The target was the N-terminal domain-containing phage antirepressor protein from Escherichia coli, with the sequence MNSIAILEAVNTSYVPFNGQQIITAMAAGVAYVAMKPIVENLGMSWSTQQTKLMKQISKFNCVHMNMVAADGKLRKLLCLPLEKLSGWLFSINPEKVRA

The starting binder was a nanobody (VHH), with the sequence QVQLVETGGGLVQPGGSLKLSCAASGSLSSFFLVGWYRQAPGKQRELVATMFFAGITKSEDSVKGRFTISRDNAKNTVYLQMNSLKPEDTAVYYCNAVRLGKGIEYYWGQGTQVTVSS

The two are predicted to dock like this:
């Protein structure tokens, strides 16, 4: 357990989805998505999933993304690269992978 | 509830192109993500391309530069444009969709065969 990479967002977008805002950001040429809105959209406990993700930082390339919100406040969000999102989604329920 | 139907498969020569369609019985805008998977005989099903909410897309490394996922919301259809096809692309291609509702809803189509052979 230890350091998670901390990245500075270059481009932040708030994408409406299913009545909630999904947060995406670019850093170092890679697209990331903030995980808390996704976990909550799924009806899951953020504290539980955050703990699990922090144990799997290298598997999912988790980062803390620093970004400045429209109100000028700094936000630090646990993010995954967008390319890892499908893998994470199926890992939380293996039955979704099979037909 | 939601049904997915894949079409567009067939026999094609190496170097050729095909465009697969995945028609959904519900609104595509309600899906969190839609993915194309493929399964060759004796192999595990593998992810090929993904379309995330708001149209963000990714093609996997094995097909990057050759396959492109897109959609037409008016037709409730997601596409997989396959170019520069190789014999190793031969597989049954499946459409998968995930919707976030009171839980996680997963939908799979029945698949469409793509055969790349001279």
């Amino acid at each position: 357990m230890n350091s998670i990479a901390i990245l500075e967002a270059v481009n932040t977008s708030y994408v409406p989805f299913n009545g909630q805002q999904i947060i995406t950001a670019m850093a170092a040429g890679v697209a990331y998505v903030a995980m808390k809105p996704i976990v909550e959209n799924l009806g899951m406990s953020w504290s539980t999933q955050q703990t699990k993700l922090m144990k799997q930082i290298s598997k999912f390339n988790c980062v803390h993304m620093n970004m400045v919100a429209a109100d000028g406040k700094l936000r630090k969000l646990l993010c995954l690269p967008l390319e890892k999102l499908s893998g994470w989604l199926f890992s939380i329920n293996p039955e979704k992978v099979r037909a | 509830q939601v049904q997915l139907v894949e079409t567009g498969g067939g026999l094609v020569q190496p170097g050729g192109s095909l465009k697969l369609s995945c028609a959904a019985s519900g609104s595509l805008s309600s899906f969190f993500l839609v993915g194309w998977y493929r399964q060759a005989p004796g192999k595990q099903r593998e992810l090929v391309a993904t379309m995330f909410f708001a149209g963000i897309t990714k093609s996997e490394d094995s097909v990057k530069g050759r396959f492109t996922i897109s959609r037409d919301n008016a037709k409730n259809t997601v596409y997989l444009q396959m170019n520069s096809l190789k014999p190793e692309d031969t597989a049954v291609y499946y459409c998968n969709a995930v919707r976030l509702g009171k839980g996680i809803e997963y939908y799979w189509g029945q698949g469409t065969q793509v055969t790349v052979s001279s």

Residues are numbered sequentially along each chain, without an antibody scheme. All structures and outcomes here were computed, and real binding may differ.

The site was largely hydrophobic. The target's strands contributed Val15, Phe17, Ile22 and Thr24, and its helices Ile38, Leu42, Leu82, Leu85, Leu89, Phe90 and Ile92, alongside the polar Asn41, Glu83 and Ser86 and a loop residue, Asn18. The nanobody met this surface with all three CDRs and part of its framework. Each trial modified the working design, the best obtained up to then, and was compared with it.

## Trial 1: L33G

The L33G variant was predicted to bind far worse. Leu33, in CDR1, had rested against the target's Leu89, and with glycine the complex could not be modelled reliably. Glycine removes the nonpolar side chain and loosens the backbone, and either could have mattered.

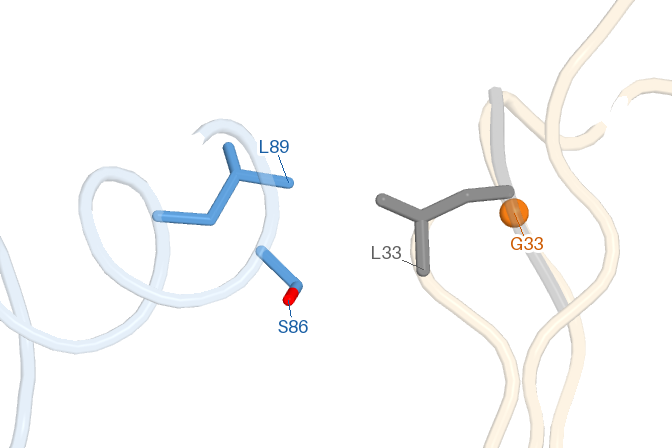
L33G near the target's Ser86 and Leu89, with the old side chain gray, the new residue orange and target residues blue. Dashes in these pictures mark polar contacts in a single prediction; some don't hold up in repeat predictions, and the text doesn't count them.

## Trial 2: F53A

The F53A complex was expected to be less tightly bound, and its geometry was uncertain. Phe53, in CDR2, had covered the target's Val15, Phe17, Ile22 and Thr24. A methyl group was probably too small to bury that strand surface.

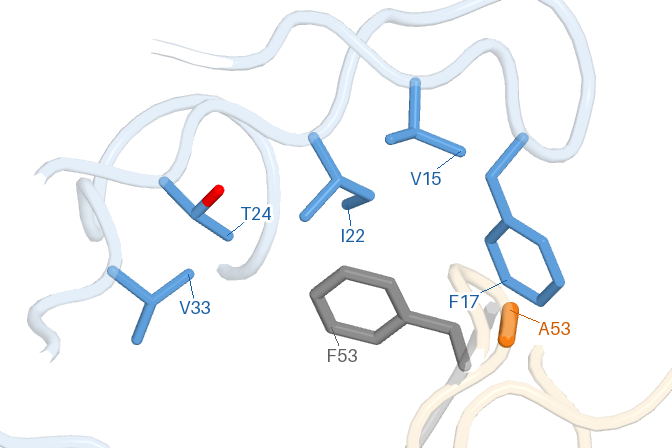
F53A beside the target's Val15, Phe17, Ile22 and Thr24.

## Trial 3: F53I+I104V

Together, F53I+I104V appeared neutral for predicted binding and were not retained. Ile53 kept the target's Val15, Phe17 and Ile22 but lost Thr24. In CDR3, Val104 touched the target's Leu42 and Ile92, as isoleucine had, and added Leu89. Set beside the alanine result, this suggested that position 53 needs nonpolar bulk more than a ring, although the substitutions might have offset each other.

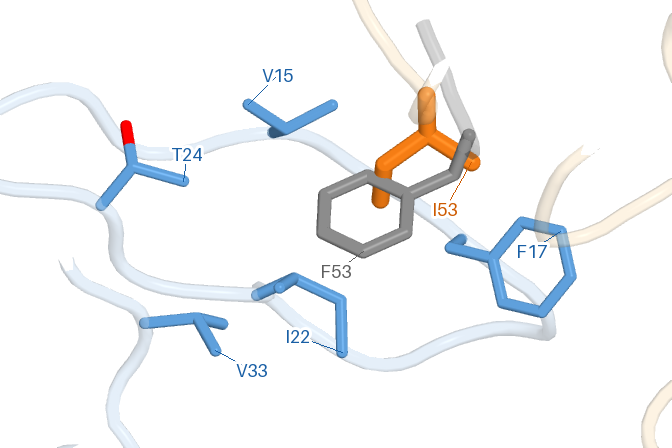
F53I beside the target's Val15, Phe17, Ile22 and Thr24.

## Trial 4: V98G

With V98G, the binder's modelled hold was weaker. Val98, in CDR3, had only grazed the target's Leu89, and the variant had no dependable placement. So marginal a contact hardly explains the loss; the β-branched valine may also have steadied the loop.

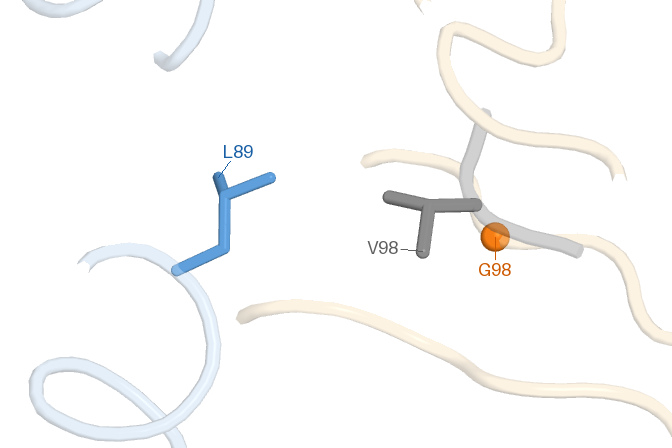
V98G near the target's Leu89.

## Trial 5: T50F+F52G

T50F+F52G greatly diminished predicted binding and left the arrangement of the chains unresolved. In CDR2, Thr50 had made no consistent contact, while Phe52 had leaned on the target's Leu82. Crowding at 50 or a gap at 52 could have been responsible.

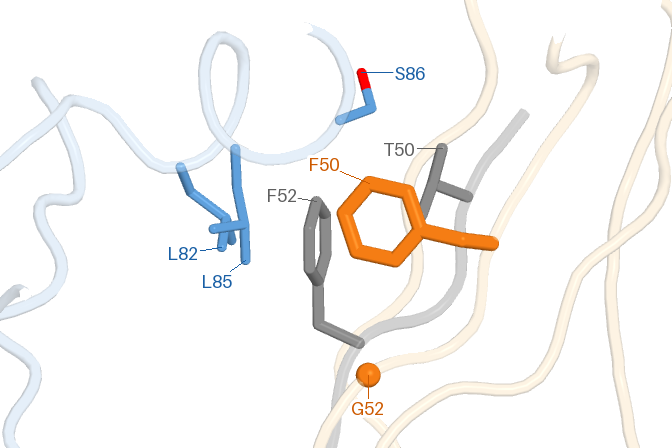
T50F+F52G near the target's Leu82, Leu85 and Ser86.

## Trial 6: F32W+F52Q

The F32W+F52Q variant was computed to bind far worse, with no trustworthy model of the complex. Phe32, in CDR1, had sat among the target's Phe17, Ile38, Leu85 and Leu89, where an indole may have been too large. Glutamine also put a polar amide where Phe52 had met the target's Leu82, so neither substitution could be singled out.

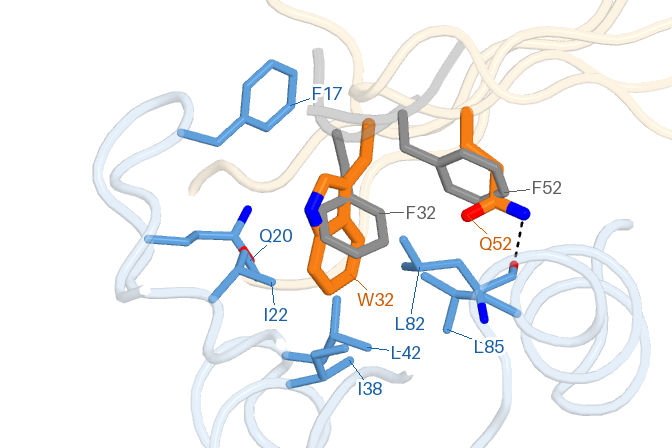
F32W+F52Q with the target's Phe17, Ile38, Leu82 and Leu85.

## Trial 7: I104P

The I104P complex was predicted to be more tightly bound, and this became the working design. Proline preserved isoleucine's contacts with the target's Leu42 and Ile92. The neighboring Gly103 gained a main-chain hydrogen bond to the backbone of that leucine, and the binder's Phe32 reached the target's Ile22. Proline plausibly fixed CDR3 in a suitable shape while remaining nonpolar.

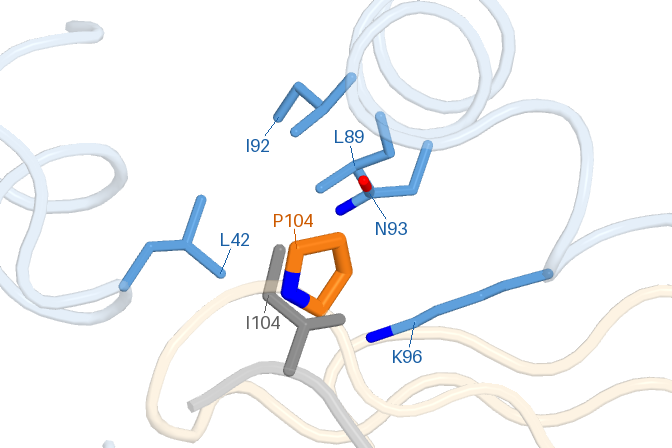
I104P beside the target's Leu42, Leu89 and Ile92.

## Trial 8: V98I

On its own, V98I appeared to favor binding in the model, and it was carried forward. Valine had by now been just brushing the target's Leu89 and Phe90, whereas isoleucine settled against both. The binder's Leu33 gained the target's Leu85, though framework Tyr37 lost Phe90. Glycine, valine and isoleucine thus formed a rising series, consistent with a hydrophobic space that had been underfilled.

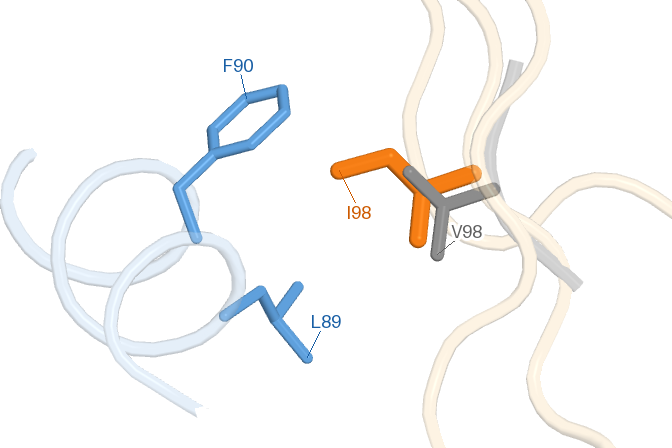
V98I beside the target's Leu89 and Phe90.

## Trial 9: L100Q

With L100Q, the expected hold on the target was weaker. Leu100, in CDR3, had lain against the target's Phe17, Asn41 and Leu42, its backbone hydrogen-bonded to Asn18. Glutamine bonded to Asn18 and the Asn41 backbone but gave up Phe17 and Leu42. The binder's Phe32 also traded the target's Leu85 and Leu89 for Asn41 and Leu42. Hydrogen bonding apparently did not repay the disturbed nonpolar packing.

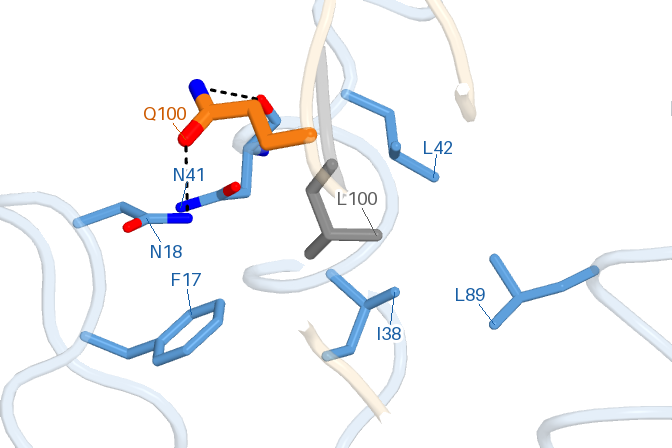
L100Q among the target's Phe17, Asn18, Asn41 and Leu42.

## Trial 10: K58S+Y106W

K58S+Y106W sharply reduced predicted binding. Lys58, in CDR2, had formed a salt bridge with the target's Glu83; serine touched only Leu82. Tyr106, in CDR3, had contacted the target's Leu89 and Phe90 and hydrogen-bonded to the Leu89 backbone; tryptophan kept only Phe90, and the binder's Ile98 lost that residue. Both positions had given up a polar interaction, and their costs could not be separated.

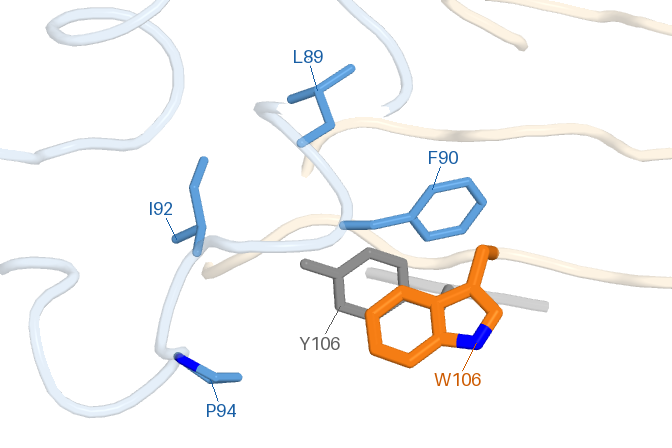
Y106W near the target's Leu89, Phe90 and Ile92.

## Trial 11: K58W

The K58W variant was predicted to bind about as well, and was not adopted. Tryptophan replaced the salt bridge to the target's Glu83 with a hydrogen bond, and lay against both Glu83 and Leu82. Among other shifts, the binder's Tyr37 gained a hydrogen bond to the target's Ser86, while Gly103 lost its own. A positive charge at 58 therefore seemed dispensable, given other contacts in its place.

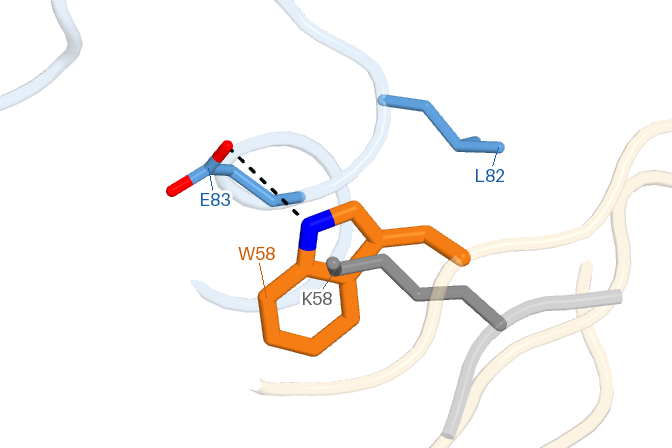
K58W beside the target's Leu82 and Glu83.

## Trial 12: L100R

The L100R complex was computed to be much less tightly bound. Arginine hydrogen-bonded to the target's Asn18 and still touched Asn41 and Leu42, but lost leucine's contact with Phe17. The binder's Phe32 and Leu33 both left the target's Leu85. A long, charged side chain probably suited this partly hydrophobic spot poorly.

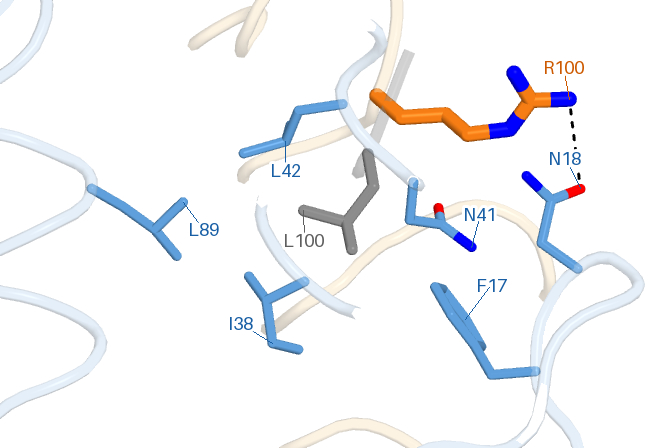
L100R among the target's Phe17, Asn18, Asn41 and Leu42.

## Trial 13: A54R+G101L

As a pair, A54R+G101L strongly disfavored modelled binding, and no convincing complex emerged. Ala54, in CDR2, had skimmed the target's Val15, and Gly101, in CDR3, its Asn41, Leu42 and Gly43. Either position might have lacked room for a large side chain, but those faint contacts did not settle the cause.

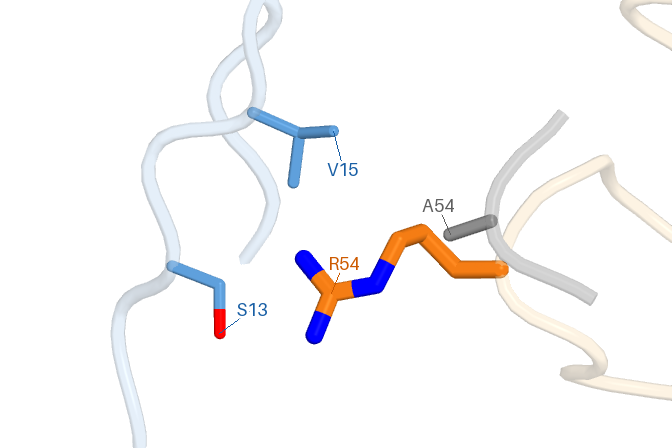
A54R near the target's Ser13 and Val15.

## Trial 14: L100N

With L100N, the binder's predicted hold was weaker. Asparagine hydrogen-bonded to the target's Asn18 and Asn41 and kept Leu42, yet lost Phe17. The binder's Phe32 again slid away from the target's Leu85 and Leu89. Since asparagine is close to leucine in size, polarity seemed the likelier problem.

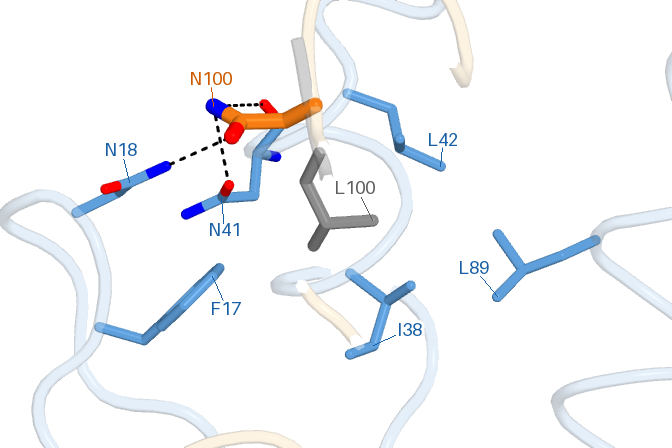
L100N among the target's Phe17, Asn18, Asn41 and Leu42.

## Trial 15: F52W+N96I

F52W+N96I greatly lowered expected binding, and the nanobody could not be placed with confidence. Phe52 had met the target's Leu82, and Asn96, at the base of CDR3, had only skirted Phe90. An oversized indole or a disturbed loop base was conceivable, but the contacts did not distinguish them.

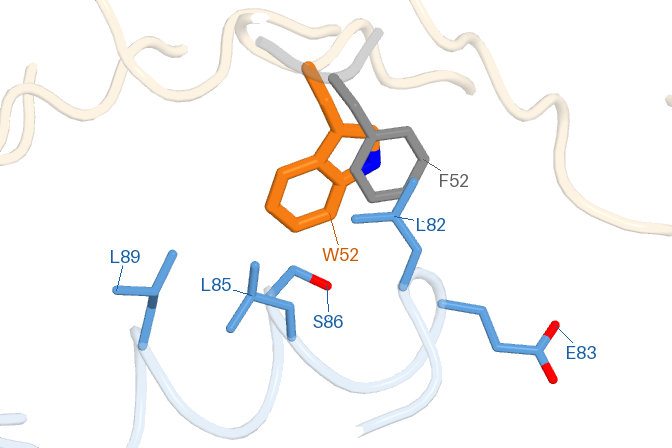
F52W near the target's Leu82, Glu83 and Leu85.

## Trial 16: F52L+K58H

The F52L+K58H variant was predicted to bind far better and became the working design. Leucine kept phenylalanine's contact with the target's Leu82, while histidine lay against Leu82 and Glu83 without lysine's salt bridge. The binder's Tyr37 hydrogen-bonded to the target's Ser86 and regained Phe90, although the Gly103 hydrogen bond was lost. The more compact pair may have let this face seat better. Several of these shifts had also accompanied K58W, so they did not fully explain the gain, and neither substitution was tried alone.

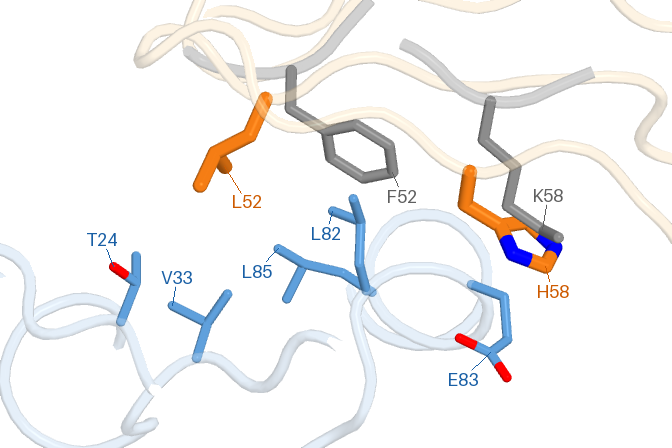
F52L+K58H near the target's Leu82, Glu83 and Leu85.

## Trial 17: L52R+L100T

The L52R+L100T complex was expected to be much less tightly bound, and its structure was indeterminate. Leu52 had contacted the target's Leu82, and Leu100 its Phe17, Asn41 and Leu42. Both hydrophobic contacts were now offered polar partners, a likely mismatch, though the share of each was unknown.

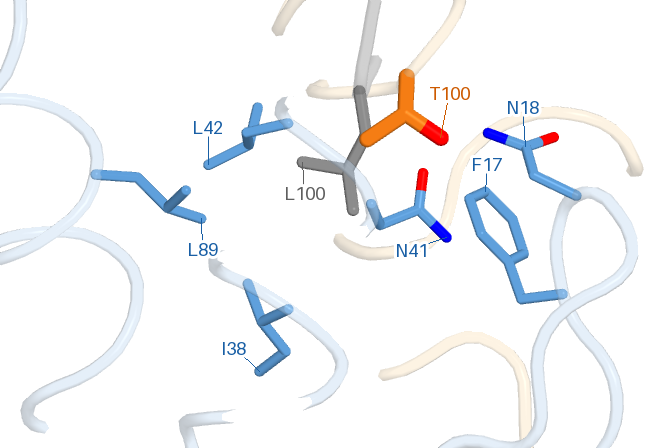
L100T, with the variant laid onto the earlier design's pose, near the target's Phe17, Asn18, Asn41 and Leu42.

## The resulting design

The best design carried F52L+K58H+V98I+I104P. It was predicted to bind far better than the start, through a confidently modelled interface, and its sequence was QVQLVETGGGLVQPGGSLKLSCAASGSLSSFFLVGWYRQAPGKQRELVATMLFAGITHSEDSVKGRFTISRDNAKNTVYLQMNSLKPEDTAVYYCNAIRLGKGPEYYWGQGTQVTVSS

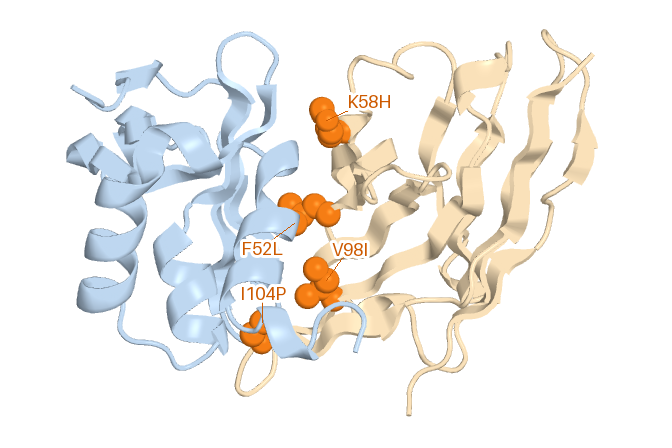
The whole final complex, with the target pale blue, the binder pale orange and side chains that differ from the start as orange spheres.

The predictions favored well-fitted nonpolar side chains across this site. On the binder, that meant Phe32 among the target's Phe17, Ile22, Ile38, Leu85 and Leu89, Leu33 beside it, and a substantial hydrophobe at 53 over the strands. In CDR3 they favored Ile98 against the target's Leu89 and Phe90, Leu100 against Phe17 and Leu42, and Pro104 against Leu42 and Ile92. Near the target's Leu82 and Glu83, the binder's Leu52 and His58 were favored as a pair, with no salt bridge required. Its Tyr37 and Tyr106 supplied both aromatic contact and hydrogen bonds, though neither was tested alone.

The predictions argued against glycine at binder positions 33 and 98, alanine at 53, and polar or charged residues at 100, even when these formed hydrogen bonds. More tentatively, because they came only in pairs, they also disfavored added bulk at 32, 50, 54, 101 and 106, and glycine, tryptophan or polar residues at 52.